# Designing a nanobody against a clostridial DUF5348 protein

A tryptophan, with its broad aromatic ring, sits in a loop of the target, a DUF5348 domain-containing protein from Clostridia. The binder is a nanobody of 119 residues. Nothing here is measured: every structure and outcome is a computed prediction.

Target sequence: MEYKEGRLGYNRKNDRYGLLVTDLWEIDGFSCGNRLQVEINGEWVDTHMEMDWSTGKGIWYLTGTDLKGSALENKRVRVLRDR

Starting nanobody: QVQLVESGGGLVQAGGSLRLSCAASGSLSDILTFGWYRQAPGKQRELVAAIATGGSTYYADSVKGRFTISRDNAKNTVYLQMNSLKPGDTAVYYCNLIDIDEYGEDNYWGQGTQVTVSS

Structure prediction before any mutation:
Amino acid sequence: MEYKEGRLGYNRKNDRYGLLVTDLWEIDGFSCGNRLQVEINGEWVDTHMEMDWSTGKGIWYLTGTDLKGSALENKRVRVLRDR
Amino acid sequence: QVQLVESGGGLVQAGGSLRLSCAASGSLSDILTFGWYRQAPGKQRELVAAIATGGSTYYADSVKGRFTISRDNAKNTVYLQMNSLKPGDTAVYYCNLIDIDEYGEDNYWGQGTQVTVSS
């Protein structure tokens, strides 16, 4: 299994967080339910992108983590390269 | 500085359909979240459906499969297609817009449109 590794970045064109690899959009925006891994304290953690609607506006977060909204910016993430 | 104009409410028999519209005008930024809330007499206002700029949507459990939110970005207009209506859907429906710009976010509300579903 190969991974595409990069950083999360906010993409204003689609109002989503996407995967940047060498400052280029590898994924221009994650959808709800999209699976990825995020690096937390030196370890890769399985997670997926979701949107929290509890405040009446959609706020992106990674499930099972404390990462939400602007805290997602520049986090190291990776996705499985194709199956 | 932002105005929301709702339309499409009315009286409909159970099992019927209505389509609500909400047109936003004024100085709008490019990150907009539209929502539809409803409030029946004696009840708290509840979020029914919402749609973010990127197209992600939310539906309350009570309307999933029956209501569809959509938007026309060229017209800054949001729609709520309400199918298979039930008497329990009777409420005033309010359009909501959250506009996020470089200075923060602003929250706008329409005046409401009555939806009445007869048995």

Numbering runs sequentially along each chain, without an antibody scheme. The tryptophan is the target's Trp53, and the nanobody initially meets it with Thr33 from CDR1 and Ala50, Ala52 and Tyr58 from CDR2. The site also includes Arg12 and Lys57 in loops, and Asp15, Arg16, Met51 and Trp60 in strands. Each mutant is made from the running best and compared with it, beginning with the starting nanobody.

## D30Y

D30Y is predicted to diminish binding. The binder's Asp30, in CDR1, only grazes the target's Arg12, yet with tyrosine there the model finds no reliable binding pose. A negative charge near that arginine may matter more than the light contact suggests.

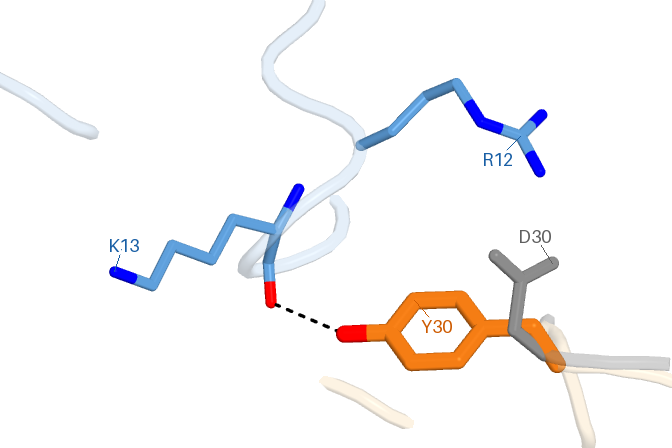
D30Y near the target's Arg12 and Lys13, with the old side chain gray, the new one orange and target residues blue. Here and below, any dashes link polar atoms that lie close in one sampled model; the text goes by what most predictions agree on, which may be fewer bonds.

## Y58P

Y58P is predicted to destabilize the complex severely. The binder's Tyr58 lies against the target's Trp53, and the mutant cannot be placed with confidence. Proline removes the aromatic ring and restricts the backbone, and either could be responsible.

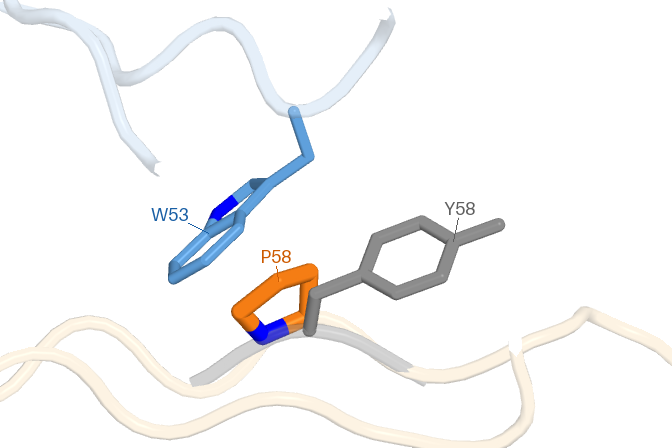
Y58P, overlaid on the earlier pose, with the target's Trp53.

## G54V

The G54V mutant scores below the running best. Gly54, in CDR2, forms a backbone hydrogen bond to the target's Arg16, while the valine version has no convincing pose. A branched side chain may crowd this close approach or disfavor the backbone shape it needs.

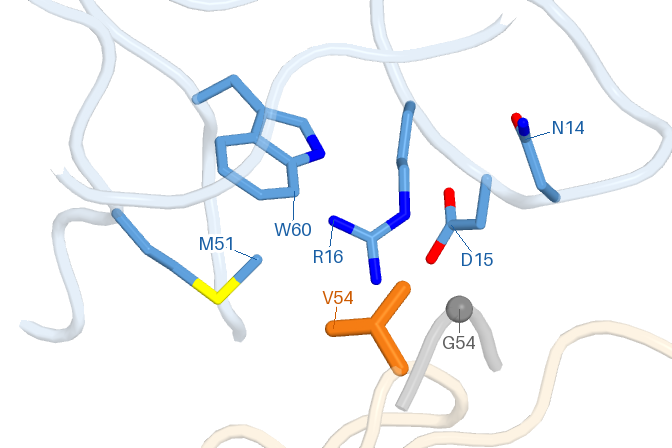
G54V with the target's Asn14, Asp15 and Arg16.

## E105Q

E105Q is predicted to be very harmful. In CDR3, Glu105 rests against the target's Lys57 and forms a salt bridge with it. Glutamine has nearly the same shape but no charge, so the uncertain pose that results points to the charge as the useful feature.

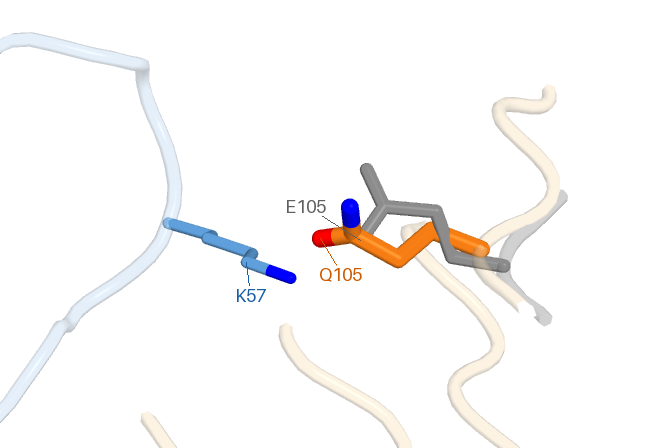
E105Q, overlaid on the earlier pose, with the target's Lys57.

## I51V

I51V is predicted to be harmless, with no real gain. Isoleucine and valine at this CDR2 position both just brush the target's Trp53, so one carbon fewer changes little. The starting nanobody remains the running best.

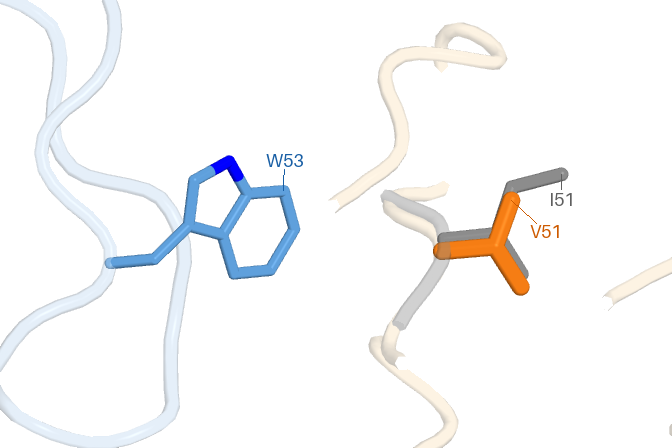
I51V with the target's Trp53.

## T33R

T33R scores level with the running best and is not kept. The binder's Thr33 touches the target's Trp53, whereas arginine makes a salt bridge with Asp15 and hydrogen bonds to the target's backbone at Lys57 and Gly58.

The binder's Ile31 and Ala52 also gain contact with the target's Tyr10 and Met51, respectively, while its Ser56 loses Met51. Gains and losses seem to cancel, so new polar bonds need not improve a design.

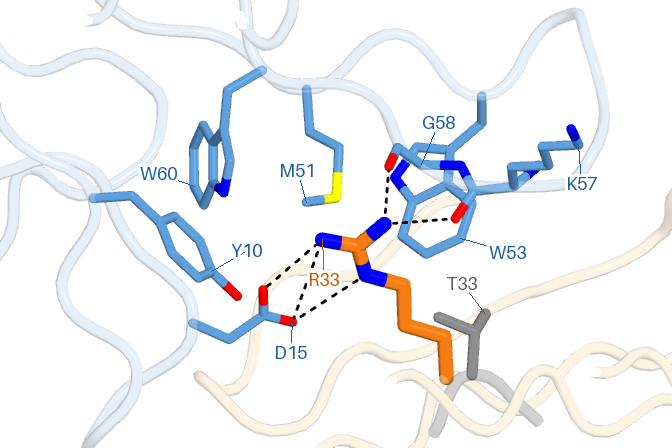
T33R with the target's Asp15, Trp53, Lys57 and Gly58.

## S56D

S56D is predicted to boost binding and becomes the running best. The binder's Ser56, in CDR2, contacts only the target's Met51. Aspartate keeps that contact, reaches Trp60 and forms a salt bridge with Arg16. Either the charge pair or the wider packing could account for the gain.

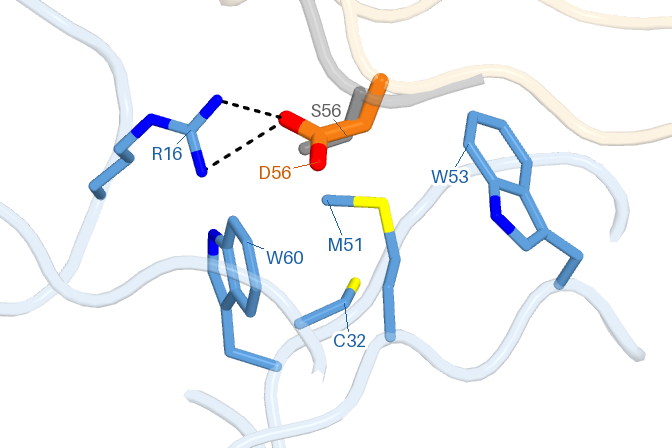
S56D with the target's Arg16, Met51 and Trp60.

## D56M

The D56M mutant is predicted to bind more tightly still, and it is carried forward. Methionine keeps the contacts with the target's Met51 and Trp60 but gives up the salt bridge to Arg16, and the binder's Ala52 eases away from Trp53.

The salt bridge is evidently dispensable. Serine, aspartate and methionine together suggest that this position rewards filling the space beside two hydrophobic residues, which a flexible nonpolar chain can do without burying a charge.

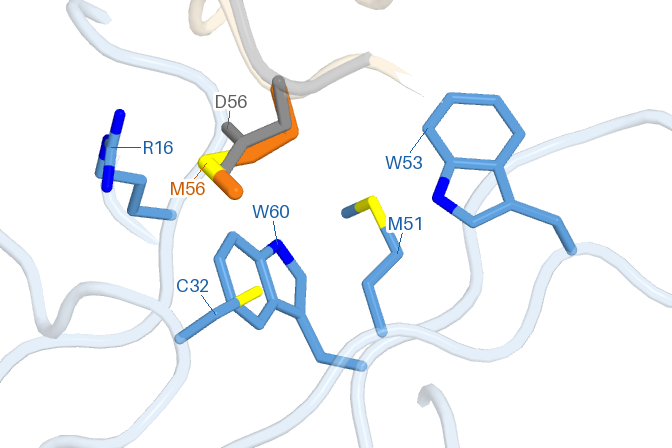
D56M with the target's Arg16, Met51 and Trp60.

## A50K and Y58E

Together, A50K and Y58E are predicted to diminish binding sharply. The binder's Ala50 and Tyr58 both sit against the target's Trp53, and with two charges in their place no dependable pose emerges. The ring probably prefers less polar neighbors, though the two effects cannot be separated.

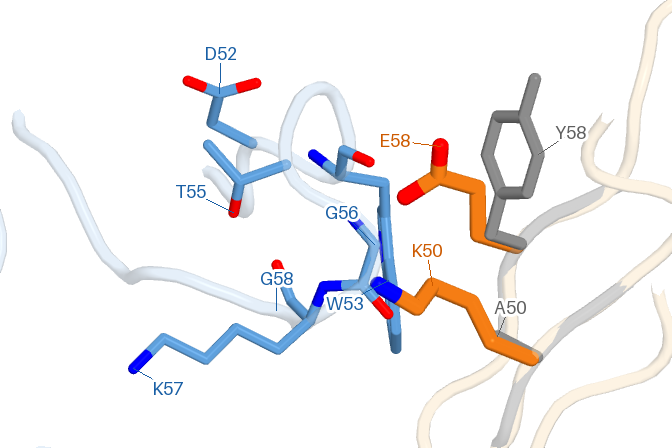
A50K and Y58E, overlaid on the earlier pose, with the target's Asp52, Trp53 and Lys57.

## A52P and Y58L

The A52P and Y58L mutant scores far below the running best. The binder's Ala52 lightly touches the target's Asp15 and Trp53, and Tyr58 lies against Trp53. The mutant has no trustworthy pose: leucine may be a poor substitute for a flat ring, proline may distort CDR2, or both.

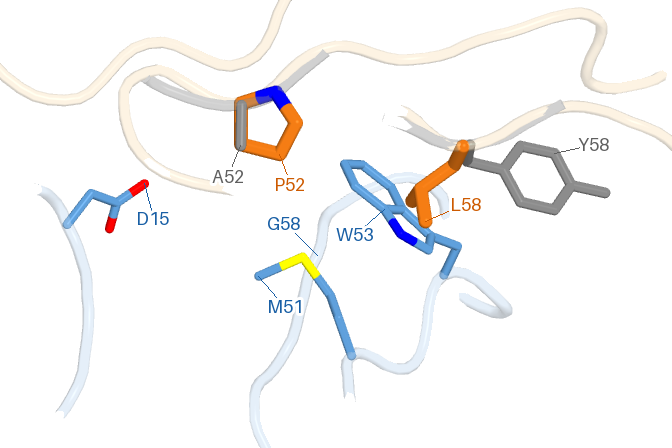
A52P and Y58L, overlaid on the earlier pose, with the target's Asp15 and Trp53.

## T33I

T33I is predicted to destabilize the complex greatly. Isoleucine retains threonine's contact with the target's Trp53 and adds Lys57, and the binder's Ile31 picks up Tyr10. However, the binder's Ile31 and Thr53 both lose the target's Asp15. Since the larger arginine is tolerated and engages Asp15, that loss is a likelier cause than size alone.

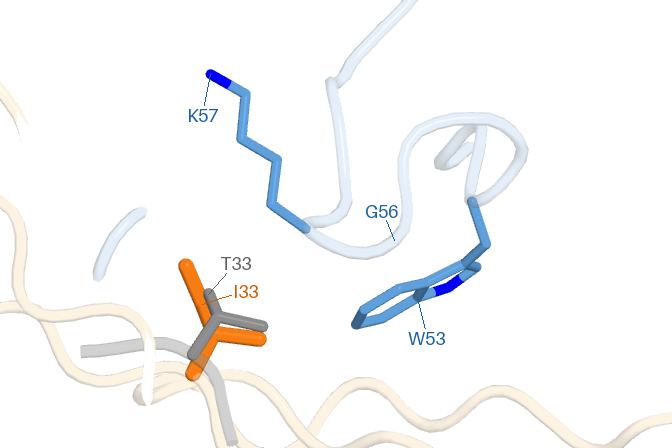
T33I with the target's Trp53, Gly56 and Lys57.

## G54R and M56W

With G54R and M56W, the nanobody is predicted to bind much more weakly. Its Gly54 hydrogen bonds through the backbone to the target's Arg16, and its Met56 nestles against Met51 and Trp60, but the mutant's placement is uncertain. Arginine could repel Arg16 and tryptophan could overfill the space, and neither is tested alone.

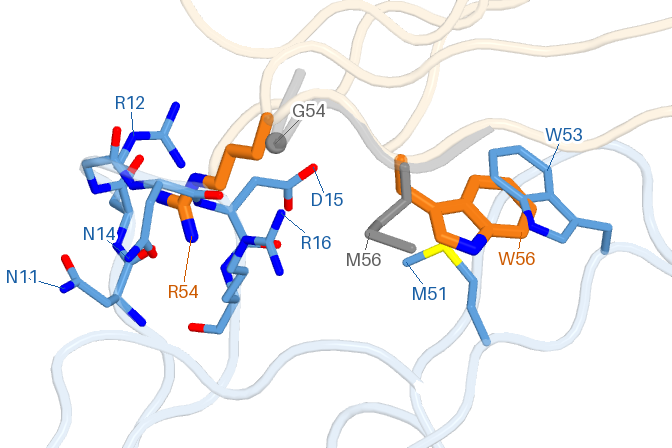
G54R and M56W, overlaid on the earlier pose, with the target's Asp15, Arg16 and Met51.

## F34M and T53S

The pair F34M and T53S is predicted to be strongly harmful. Position 34, in CDR1, has no consistent target contact before or after. In CDR2, Thr53 leans on the target's Asp15, while serine hydrogen bonds to it. The binder's Thr33 and Ala52 also gain contact with the target's Lys57 and Trp53, respectively.

These contacts do not explain the drop. Changing Phe34 might disturb the nanobody's own core, or threonine's methyl group might matter.

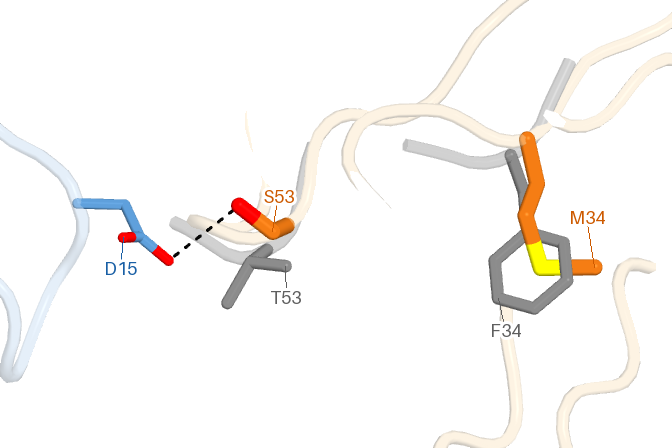
F34M and T53S with the target's Asp15.

## I100E and D106S

I100E with D106S is predicted to stabilize the complex, and both CDR3 mutations enter the running best. Ile100 only skims the target's Arg12 and Lys57, whereas glutamate lies along Lys57 and forms a salt bridge with it. The binder's Thr33 now touches that lysine too, and Glu105 keeps its salt bridge while losing its packing.

A second acid at Lys57 is a plausible reason for the gain. Position 106 makes no lasting contact with either residue, but an indirect contribution cannot be excluded.

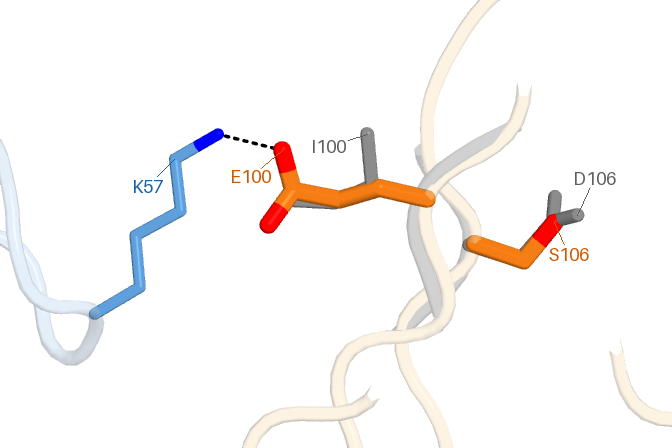
I100E and D106S with the target's Lys57.

## E105R

E105R is predicted to diminish binding heavily. The binder's Glu105 pairs with the target's Lys57, but arginine instead contacts Leu20 and forms a salt bridge with Glu73. The pose shifts, and the binder's Thr33 loses Lys57. As with E105Q, the missing negative charge is the likely problem, even with Glu100 present.

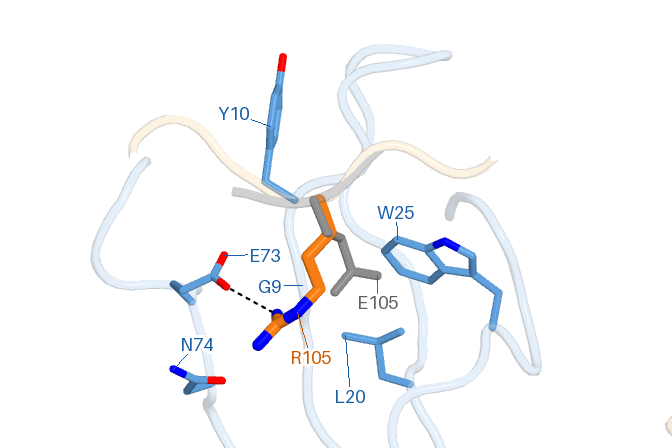
E105R with the target's Leu20 and Glu73, the old binder overlaid on the new pose.

## Y58F

Y58F is predicted to leave binding essentially unchanged, and tyrosine stays. Phenylalanine lies against the target's Trp53 just as tyrosine does. Read alongside Y58P, this suggests that the ring matters and the hydroxyl is optional.

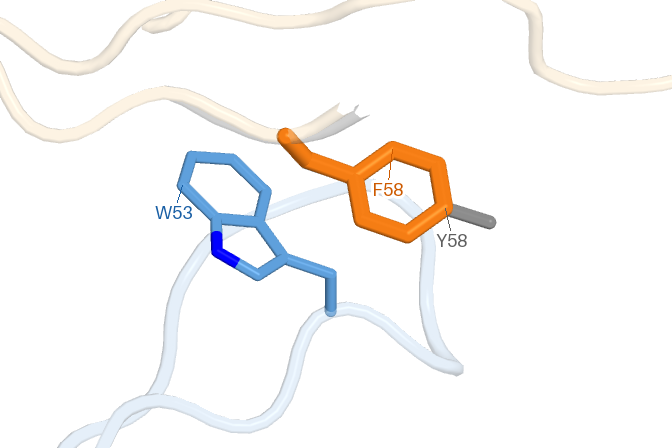
Y58F with the target's Trp53.

## T33S

The T33S mutant is predicted to bind far more weakly. Serine still touches the target's Lys57, and the binder's Ala52 regains Trp53. But Ile31 loses the target's Arg12 and Asp15, and Gly54 loses its hydrogen bond to Arg16. As with T33I, a change at position 33 appears to loosen the hold around Asp15.

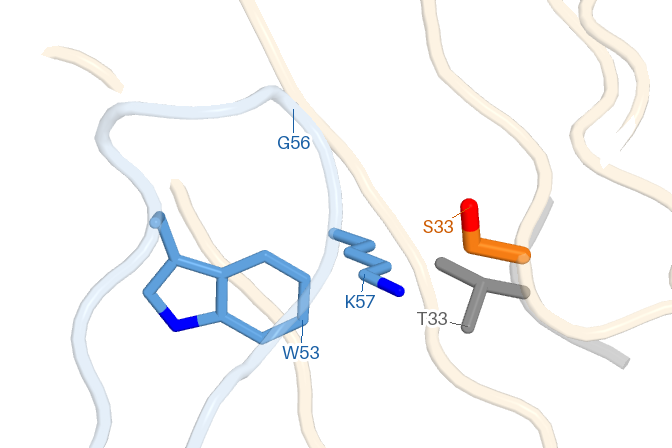
T33S with the target's Trp53, Gly56 and Lys57.

## A52W and E100W

Combined, A52W and E100W score well below the running best, by a wide margin. The binder's Ala52 makes only glancing contact with the target's Asp15 and Trp53, while Glu100 pairs with Lys57. No credible pose is found for the mutant, perhaps because of crowding at position 52, the missing charge at 100, or both.

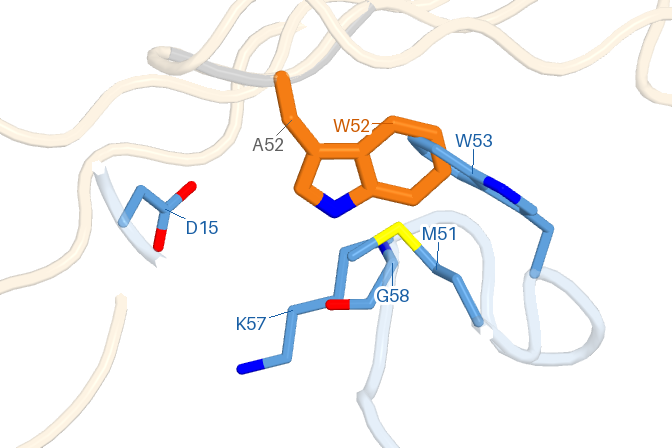
A52W, overlaid on the earlier pose, with the target's Asp15, Met51 and Trp53.

## The final design

The best design overall carries S56M, reached by way of aspartate, along with I100E and D106S. It scores far above the starting nanobody, and its interface is predicted with confidence.

Final nanobody: QVQLVESGGGLVQAGGSLRLSCAASGSLSDILTFGWYRQAPGKQRELVAAIATGGMTYYADSVKGRFTISRDNAKNTVYLQMNSLKPGDTAVYYCNLIDEDEYGESNYWGQGTQVTVSS

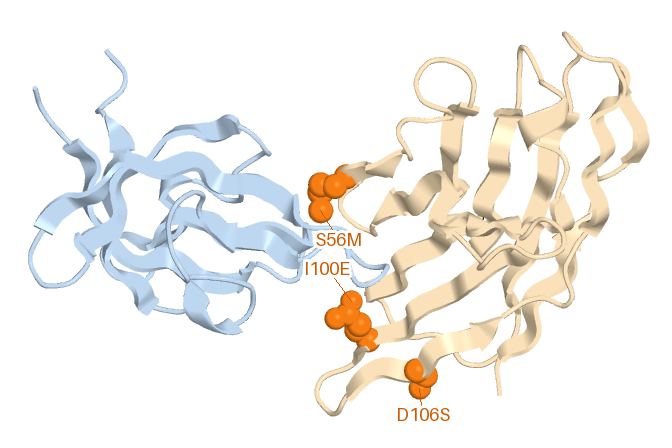
The final complex, with the target pale blue, the binder pale orange and side chains that differ from the start as orange spheres.

## What this target wants from a binder

At the target's Lys57, the predictions favor negative charge: glutamates at binder positions 100 and 105, with Thr33 and Ile98 packed alongside. At Trp53 they favor an aromatic ring at position 58, tyrosine or phenylalanine, with Ala50 as a small neighbor. Against Met51 and Trp60, methionine is the best residue tried at position 56, and in the final model it also touches Arg16.

The target's stretch from Arg12 to Arg16 is held by the binder's Asp30, which ends up in a salt bridge with Arg12, by Ile31 and Thr53 against Asp15, and by the backbone of Gly54 at Arg16.

The predictions disfavor neutralizing or reversing the charge of Glu105, and putting tyrosine at 30, valine at 54, proline at 58, or isoleucine or serine at 33. On the weaker evidence of paired mutations, they also discourage charges beside the target's Trp53 and bulky side chains at binder position 52.